# Fitting an antibody Fv to an MbtH protein

The starting design is an antibody Fv that sits mainly against a helix of its target, an MbtH protein from Sphingomonadales. All structures and outcomes here are computed, not measured.

Target sequence: MPDSITITKAPIGGRYVVTFEPRSISWPSLEFRAHGEAMRCAEARRQVHGWPIEDKTGEGRTNG

Starting design: VH: QVQLVESGGGLVQPGRSLRLSCAASGFTFSNFIMHWVRQVPGKGLEWVSGISPSGGTTVYADFVKGRFTIARDNAKNSLFLQMNSLRAEDTALYYCAKFIAYDPAIGKTEGVWGQGTTVTVSS VL: AIQMTQSPSSLSASVGDRVTITCRTSQTGSAILNWYQQKPGKAPKLLIYDTSILQSGVPSRFSGSGYGTDFTLTISSLQPEDFATYFCQQFDPLPSAFGQGTKVEIK

Here is the predicted structure of the unmutated complex.
Amino acid sequence: MPDSITITKAPIGGRYVVTFEPRSISWPSLEFRAHGEAMRCAEARRQVHGWPIEDKTGEGRTNG
Amino acid sequence: QVQLVESGGGLVQPGRSLRLSCAASGFTFSNFIMHWVRQVPGKGLEWVSGISPSGGTTVYADFVKGRFTIARDNAKNSLFLQMNSLRAEDTALYYCAKFIAYDPAIGKTEGVWGQGTTVTVSS
Amino acid sequence: AIQMTQSPSSLSASVGDRVTITCRTSQTGSAILNWYQQKPGKAPKLLIYDTSILQSGVPSRFSGSGYGTDFTLTISSLQPEDFATYFCQQFDPLPSAFGQGTKVEIK
């Protein structure tokens, strides 16, 4: 069962990756084209599960 | 002990208005998003509207937008649905609901549904 | 708004059968998808949340899976108390949406 969420940028392609920690086959990483989509995905899980979000992209604001 | 109780349903003519109420008890009402969901007897569920814990943000299904207004009074643990310009297709059992959600103080909290209140829109 | 397509709309089965109900969403990956059971005259009861997590107190014969837009509720060995209507829900982000339901009847 995951206990936290991280948001990262893929090194190539400009994609945003939501990773559920600890990693498992039951909880694959998800890719998004926009930071806002990645954040909405993470926020939805935080609201239901309480998993804290670590945004490692440096874009942790809602300026979108 | 945890309970939602709807009231205010009834029979009304098309074009008229009704105001539904929902009384909450047994949980910290002001911590949660609250929802209205409706169901024609023997048919599927339709999400109608939701309101943020503070009441500052409201969201509506497209089929009720502009006609229905959701509101809450956290001091009275009450949720409301103002239904204007009612149509025959609004005929349904209306549920007040809280869905599964995490609370930082007590953890995962289960969903709660009321018994529903019936709205009938007929000539 | 998100559209939920649930199939079949009804099915007949015997006690002990494996039952599979599917739900297709118009949105990929980011949504919270739940499954509910509803018996006549009662409010819906949550079975599965966020695709595959079993709600406390729900029997382990219920399971959920899915990826992308295609999701499945499975009852591994149908019991007499499982004759009910089942709904999928995309519940977050708002606006939420429900599938039209699947009625499971005794054969």

Numbering is sequential along each chain, and antibody residues are marked heavy or light.

The light chain supplies most of the interface. Light S30 rests against target F32 and C41, while light I32, Y49 and F91 gather around target V48. Light D50 forms a salt bridge with target R45 and a hydrogen bond with target H49. Near the helix's end, heavy Y102 pairs backbone to backbone with target Q47.

Each mutant is compared with its parent, the best design so far.

## Mutant 1

Would heavy Y102L + light S30Q + light I32E + light D92Y tighten or loosen the grip on the target?

Prediction: Loosen it, so the parent stays.

The mutant cannot be placed reliably, leaving its contacts unknown. In the parent, light I32 lies against target A44, R45 and V48. Glutamate may be costly to bury there, but any of the substitutions could be responsible.

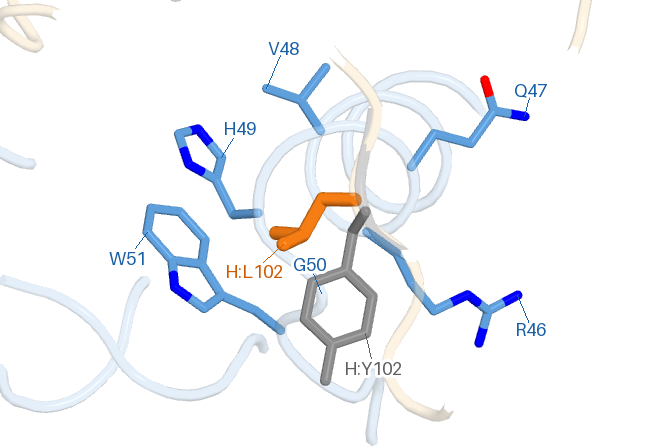
Heavy Y102L overlaid on the parent's pose, with the old side chain gray, the new one orange and target R46 through W51 blue. Each close-up shows one of several predicted models, with close polar atoms joined by dashes; the text goes by what most predictions agree on, which may be fewer bonds.

## Mutant 2

Could you tell me whether heavy A101L + heavy Y102W + light A31Y + light D50Y improves affinity?

Prediction: No, affinity drops.

No dependable pose emerges. Every substitution adds bulk, including at heavy A101, which only grazes target Q47 and V48. Light D50Y also removes the charge that pairs with target R45. Crowding and lost attraction are both plausible causes.

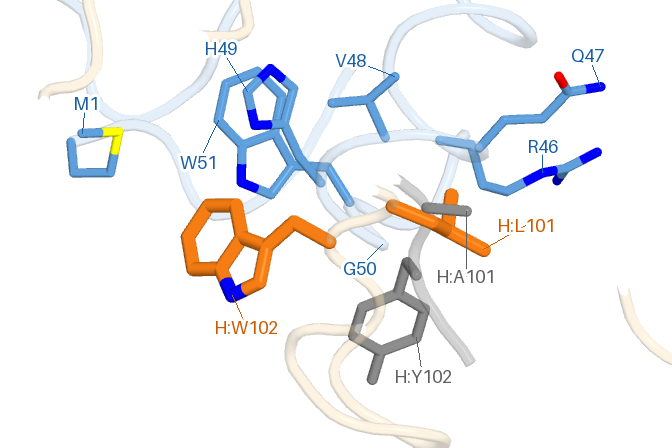
Heavy Y102W + heavy A101L overlaid on the parent's pose, near target M1 and R46 through W51.

## Mutant 3

Does the light S30W + light Y49V + light D50H + light F91I mutant lose affinity?

Prediction: Yes, affinity is lost.

The aromatic rings of light Y49 and F91, which cover target V48, give way to smaller side chains, while light D50 loses its negative charge and light S30 grows. With the new pose uncertain, these effects cannot be separated.

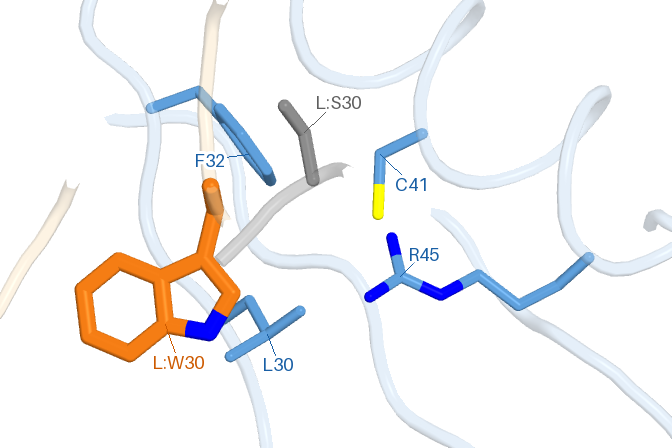
Light S30W with target L30, F32, C41 and R45.

## Mutant 4

What effect does light S30N have on affinity?

Prediction: Affinity decreases.

Light S30 touches target F32 and C41, and its backbone hydrogen-bonds to target R45. Asparagine alone is enough to make the pose unreliable. Both residues are polar, so serine's smaller size or its influence on loop shape may be what matters.

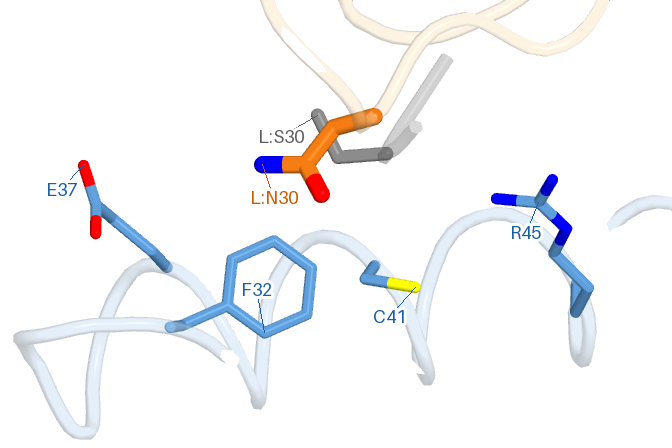
Light S30N overlaid on the parent's pose, near target F32, E37, C41 and R45.

## Mutant 5

Would light I53R tighten or loosen the grip?

Prediction: Loosen it, leaving the starting design as the parent.

Light I53 meets the nonpolar side chains of target M1 and W27. A long, charged arginine probably suits that patch less well, though there is no trustworthy pose to confirm this.

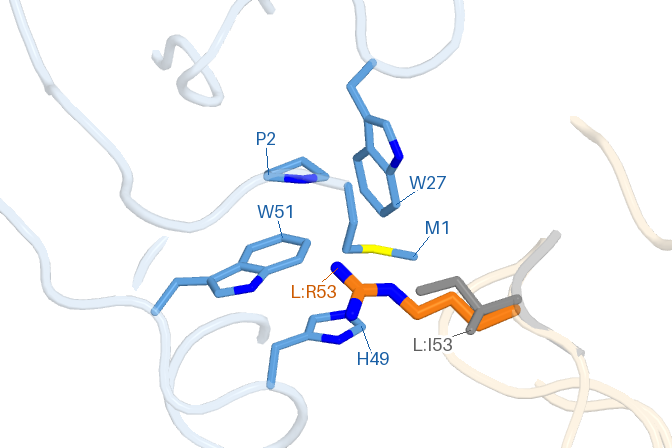
Light I53R overlaid on the parent's pose, near target M1, P2, W27, H49 and W51.

## Mutant 6

Can you tell whether light L94F improves affinity?

Prediction: Yes, affinity improves greatly, and this mutant becomes the parent.

Neither leucine nor phenylalanine makes lasting contact with the target here. Nearby, however, light D92 leaves target A44 to lie against target R40 and form a salt bridge. The ring may act indirectly, adjusting the loop so that opposite charges meet.

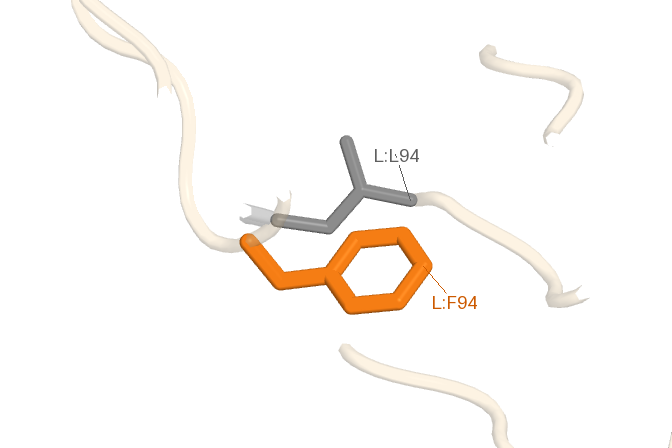
Light L94F, with no target residue close enough to draw.

## Mutant 7

Does heavy Y102F + light S30Y + light Y49M + light D50N cost the antibody affinity?

Prediction: Yes, a great deal is lost.

The mutant has no convincing placement. Neutral asparagine cannot reproduce the salt bridge from light D50 to target R45, and light Y49M removes a ring from target V48 and H49. Either could contribute, as could the accompanying substitutions.

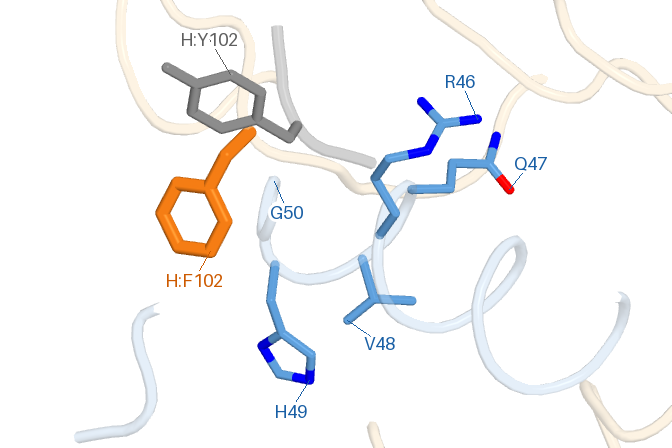
Heavy Y102F with target R46 through G50.

## Mutant 8

How does light S30Q affect affinity?

Prediction: Affinity decreases sharply.

As with asparagine, replacing the serine beside target F32 and C41 leaves the pose uncertain. Polarity alone appears insufficient. A compact residue may better position the backbone for its hydrogen bond to target R45.

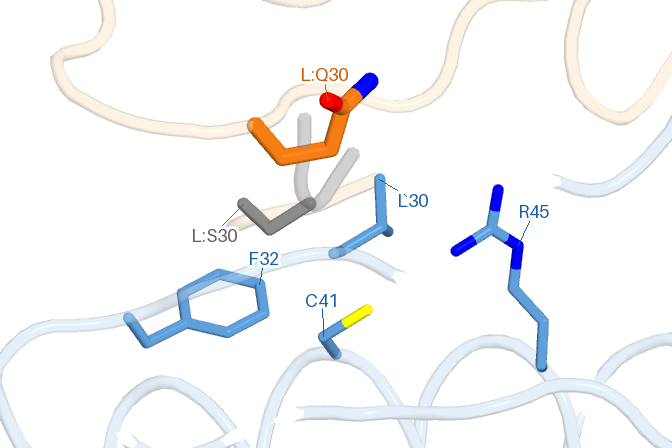
Light S30Q with target L30, F32, C41 and R45.

## Mutant 9

Would light I32V + light Y49F + light D50S + light D92R tighten or loosen the grip?

Prediction: Loosen it considerably.

In the parent, light D50 and D92 pair with target R45 and R40 respectively. Both acids disappear, and the new arginine may repel target R40. Light I32V also trims a side chain lying on the helix. Without a reliable pose, the cause remains open.

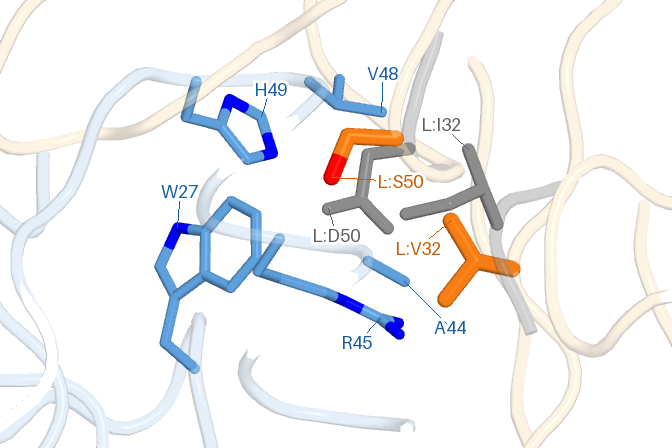
Light D50S + light I32V overlaid on the parent's pose, near target W27, A44, R45, V48 and H49.

## Mutant 10

Could you say whether heavy I33W + heavy I100M + light S30V + light F91L improves affinity?

Prediction: No, affinity drops steeply.

Heavy I33 and I100 only brush the target in the parent, whereas light S30 sits against target F32 and C41, and light F91 against target V48. That makes the light substitutions plausible suspects, but the mutant's own contacts are unresolved.

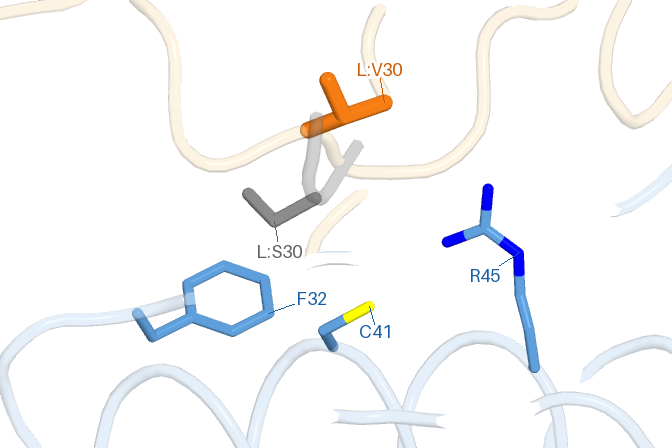
Light S30V with target F32, C41 and R45.

## Mutant 11

Does the light S96A mutant lose affinity?

Prediction: No, it gains affinity, and light S96A joins light L94F in the parent.

This position has no persistent target contact before or after. Elsewhere, light S30 now rests against target R40, while light D92 loses its packing there but keeps the salt bridge. Removing the hydroxyl may subtly shift the loops.

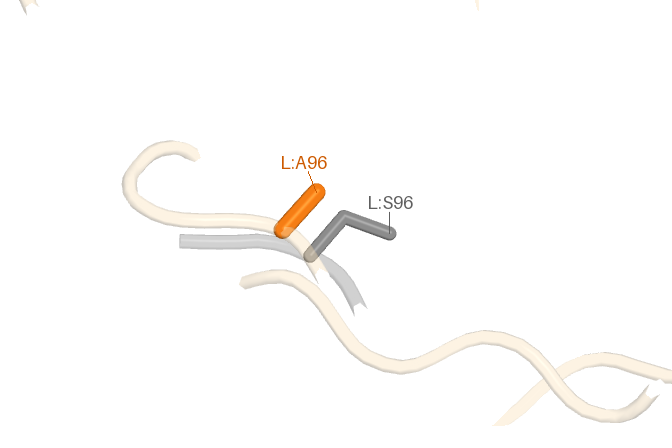
Light S96A, with no target residue close enough to draw.

## Mutant 12

What does heavy I33T + heavy F99L + light A31F + light P95S do to affinity?

Prediction: Affinity increases, and all four substitutions carry forward.

Their own contacts are unchanged: light F31 keeps the backbone hydrogen bond to target R45, heavy T33 still grazes target Q47, and the others make no steady contact.

Light P93, however, now settles against target R40, E43 and A44. This may outweigh the lost light D92 salt bridge and the parting of light I53 from target M1. No single substitution can be credited.

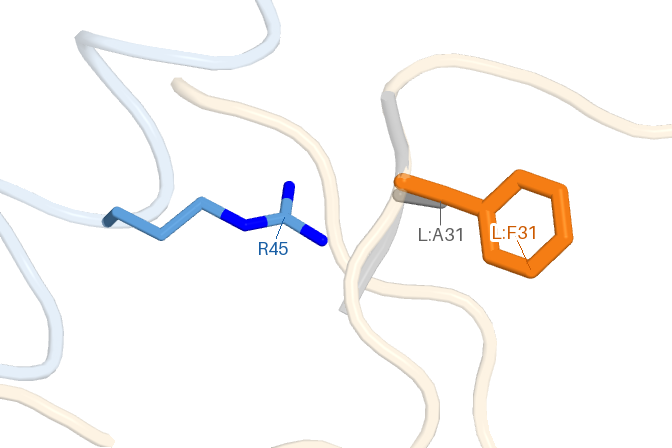
Light A31F with target R45.

## Mutant 13

Would heavy Y102S + heavy T109F + light S30Y + light P93K tighten or loosen the grip?

Prediction: Loosen it greatly, so the parent stays.

Heavy S102 keeps the backbone bond to target Q47 but loses the one to target V48, along with the packing against target H49 and G50. Heavy T109F gives up its packing and hydrogen bond at target V48. Light P93K lets go of target R40, E43 and A44 and loses a backbone bond to target Q47.

Light Y30 retains serine's contacts and adds target E37, so a large residue can fit there. This and other new contacts apparently cannot offset the losses along the helix.

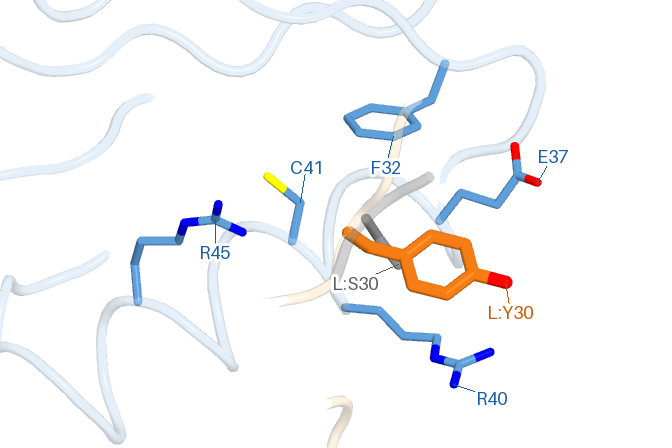
Light S30Y with target F32, E37, R40, C41 and R45.

## Mutant 14

Can you tell me whether heavy Y102L + light G29Y + light F31V + light Y49F improves affinity?

Prediction: No, affinity drops a long way.

Light S30 and V31 both lack the parent's backbone hydrogen bonds to target R45, suggesting a disturbed loop. Heavy L102 keeps its backbone bonds but no longer covers target G50. Light F49 preserves tyrosine's contacts, and light Y29, like glycine, only skims target F32.

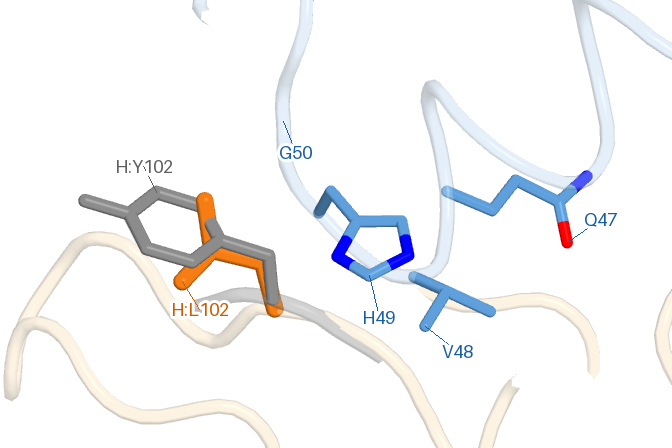
Heavy Y102L with target Q47 through G50.

## Mutant 15

Does the heavy Y102F + heavy K108R + heavy G111D + light T51D mutant lose affinity?

Prediction: No, it gains affinity, and all four substitutions are kept.

Heavy F102 preserves the backbone bonds to target Q47 and V48 and the packing against target H49 and G50, so tyrosine's hydroxyl seems dispensable. The other substituted positions make no steady target contact, and heavy T109 loses its packing against target V48. The contacts do not explain the gain.

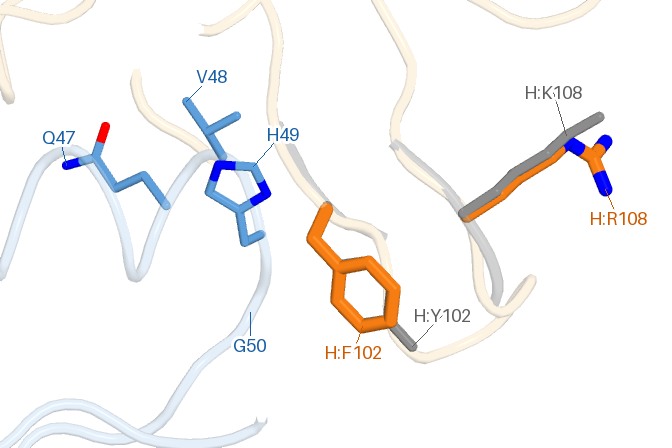
Heavy Y102F + heavy K108R with target Q47 through G50.

## The resulting design

Mutant 15 is the best overall, with a confidently modelled interface and far better predicted binding than the start. It carries heavy I33T + F99L + Y102F + K108R + G111D and light A31F + T51D + L94F + P95S + S96A.

Final design: VH: QVQLVESGGGLVQPGRSLRLSCAASGFTFSNFTMHWVRQVPGKGLEWVSGISPSGGTTVYADFVKGRFTIARDNAKNSLFLQMNSLRAEDTALYYCAKLIAFDPAIGRTEDVWGQGTTVTVSS VL: AIQMTQSPSSLSASVGDRVTITCRTSQTGSFILNWYQQKPGKAPKLLIYDDSILQSGVPSRFSGSGYGTDFTLTISSLQPEDFATYFCQQFDPFSAAFGQGTKVEIK

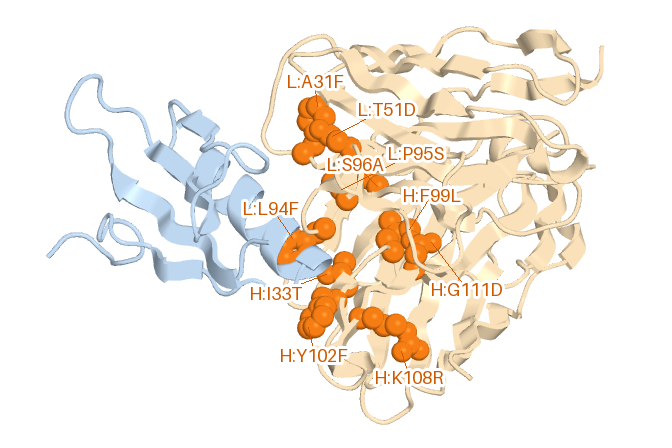
The whole final complex, with the target pale blue, the antibody pale orange and side chains that differ from the start as orange spheres.

## What this target wants

The predictions favor nonpolar cover along the target helix. Light I32, Y49 and F91 and heavy I100 surround target V48, while light P93 lies against target R40, E43 and A44. Beside the helix, hydrophobic light I53 meets target W27.

They also favor hydrogen bonds involving the backbone: light S30 and F31 to target R45, light P93 to target Q47, heavy F102 to target Q47 and V48, and heavy T109 to target V48. Serine is the best-supported choice at light position 30, and phenylalanine or tyrosine at heavy position 102. Light D50, which hydrogen-bonds to target H49, looks worth keeping, although it is only ever replaced alongside other substitutions.

The clearest things to avoid are asparagine or glutamine at light position 30 and arginine at light position 53, each of which lowers predicted affinity on its own. The predictions instead favor preserving the contact residues and varying their neighbors, as with light L94F and S96A.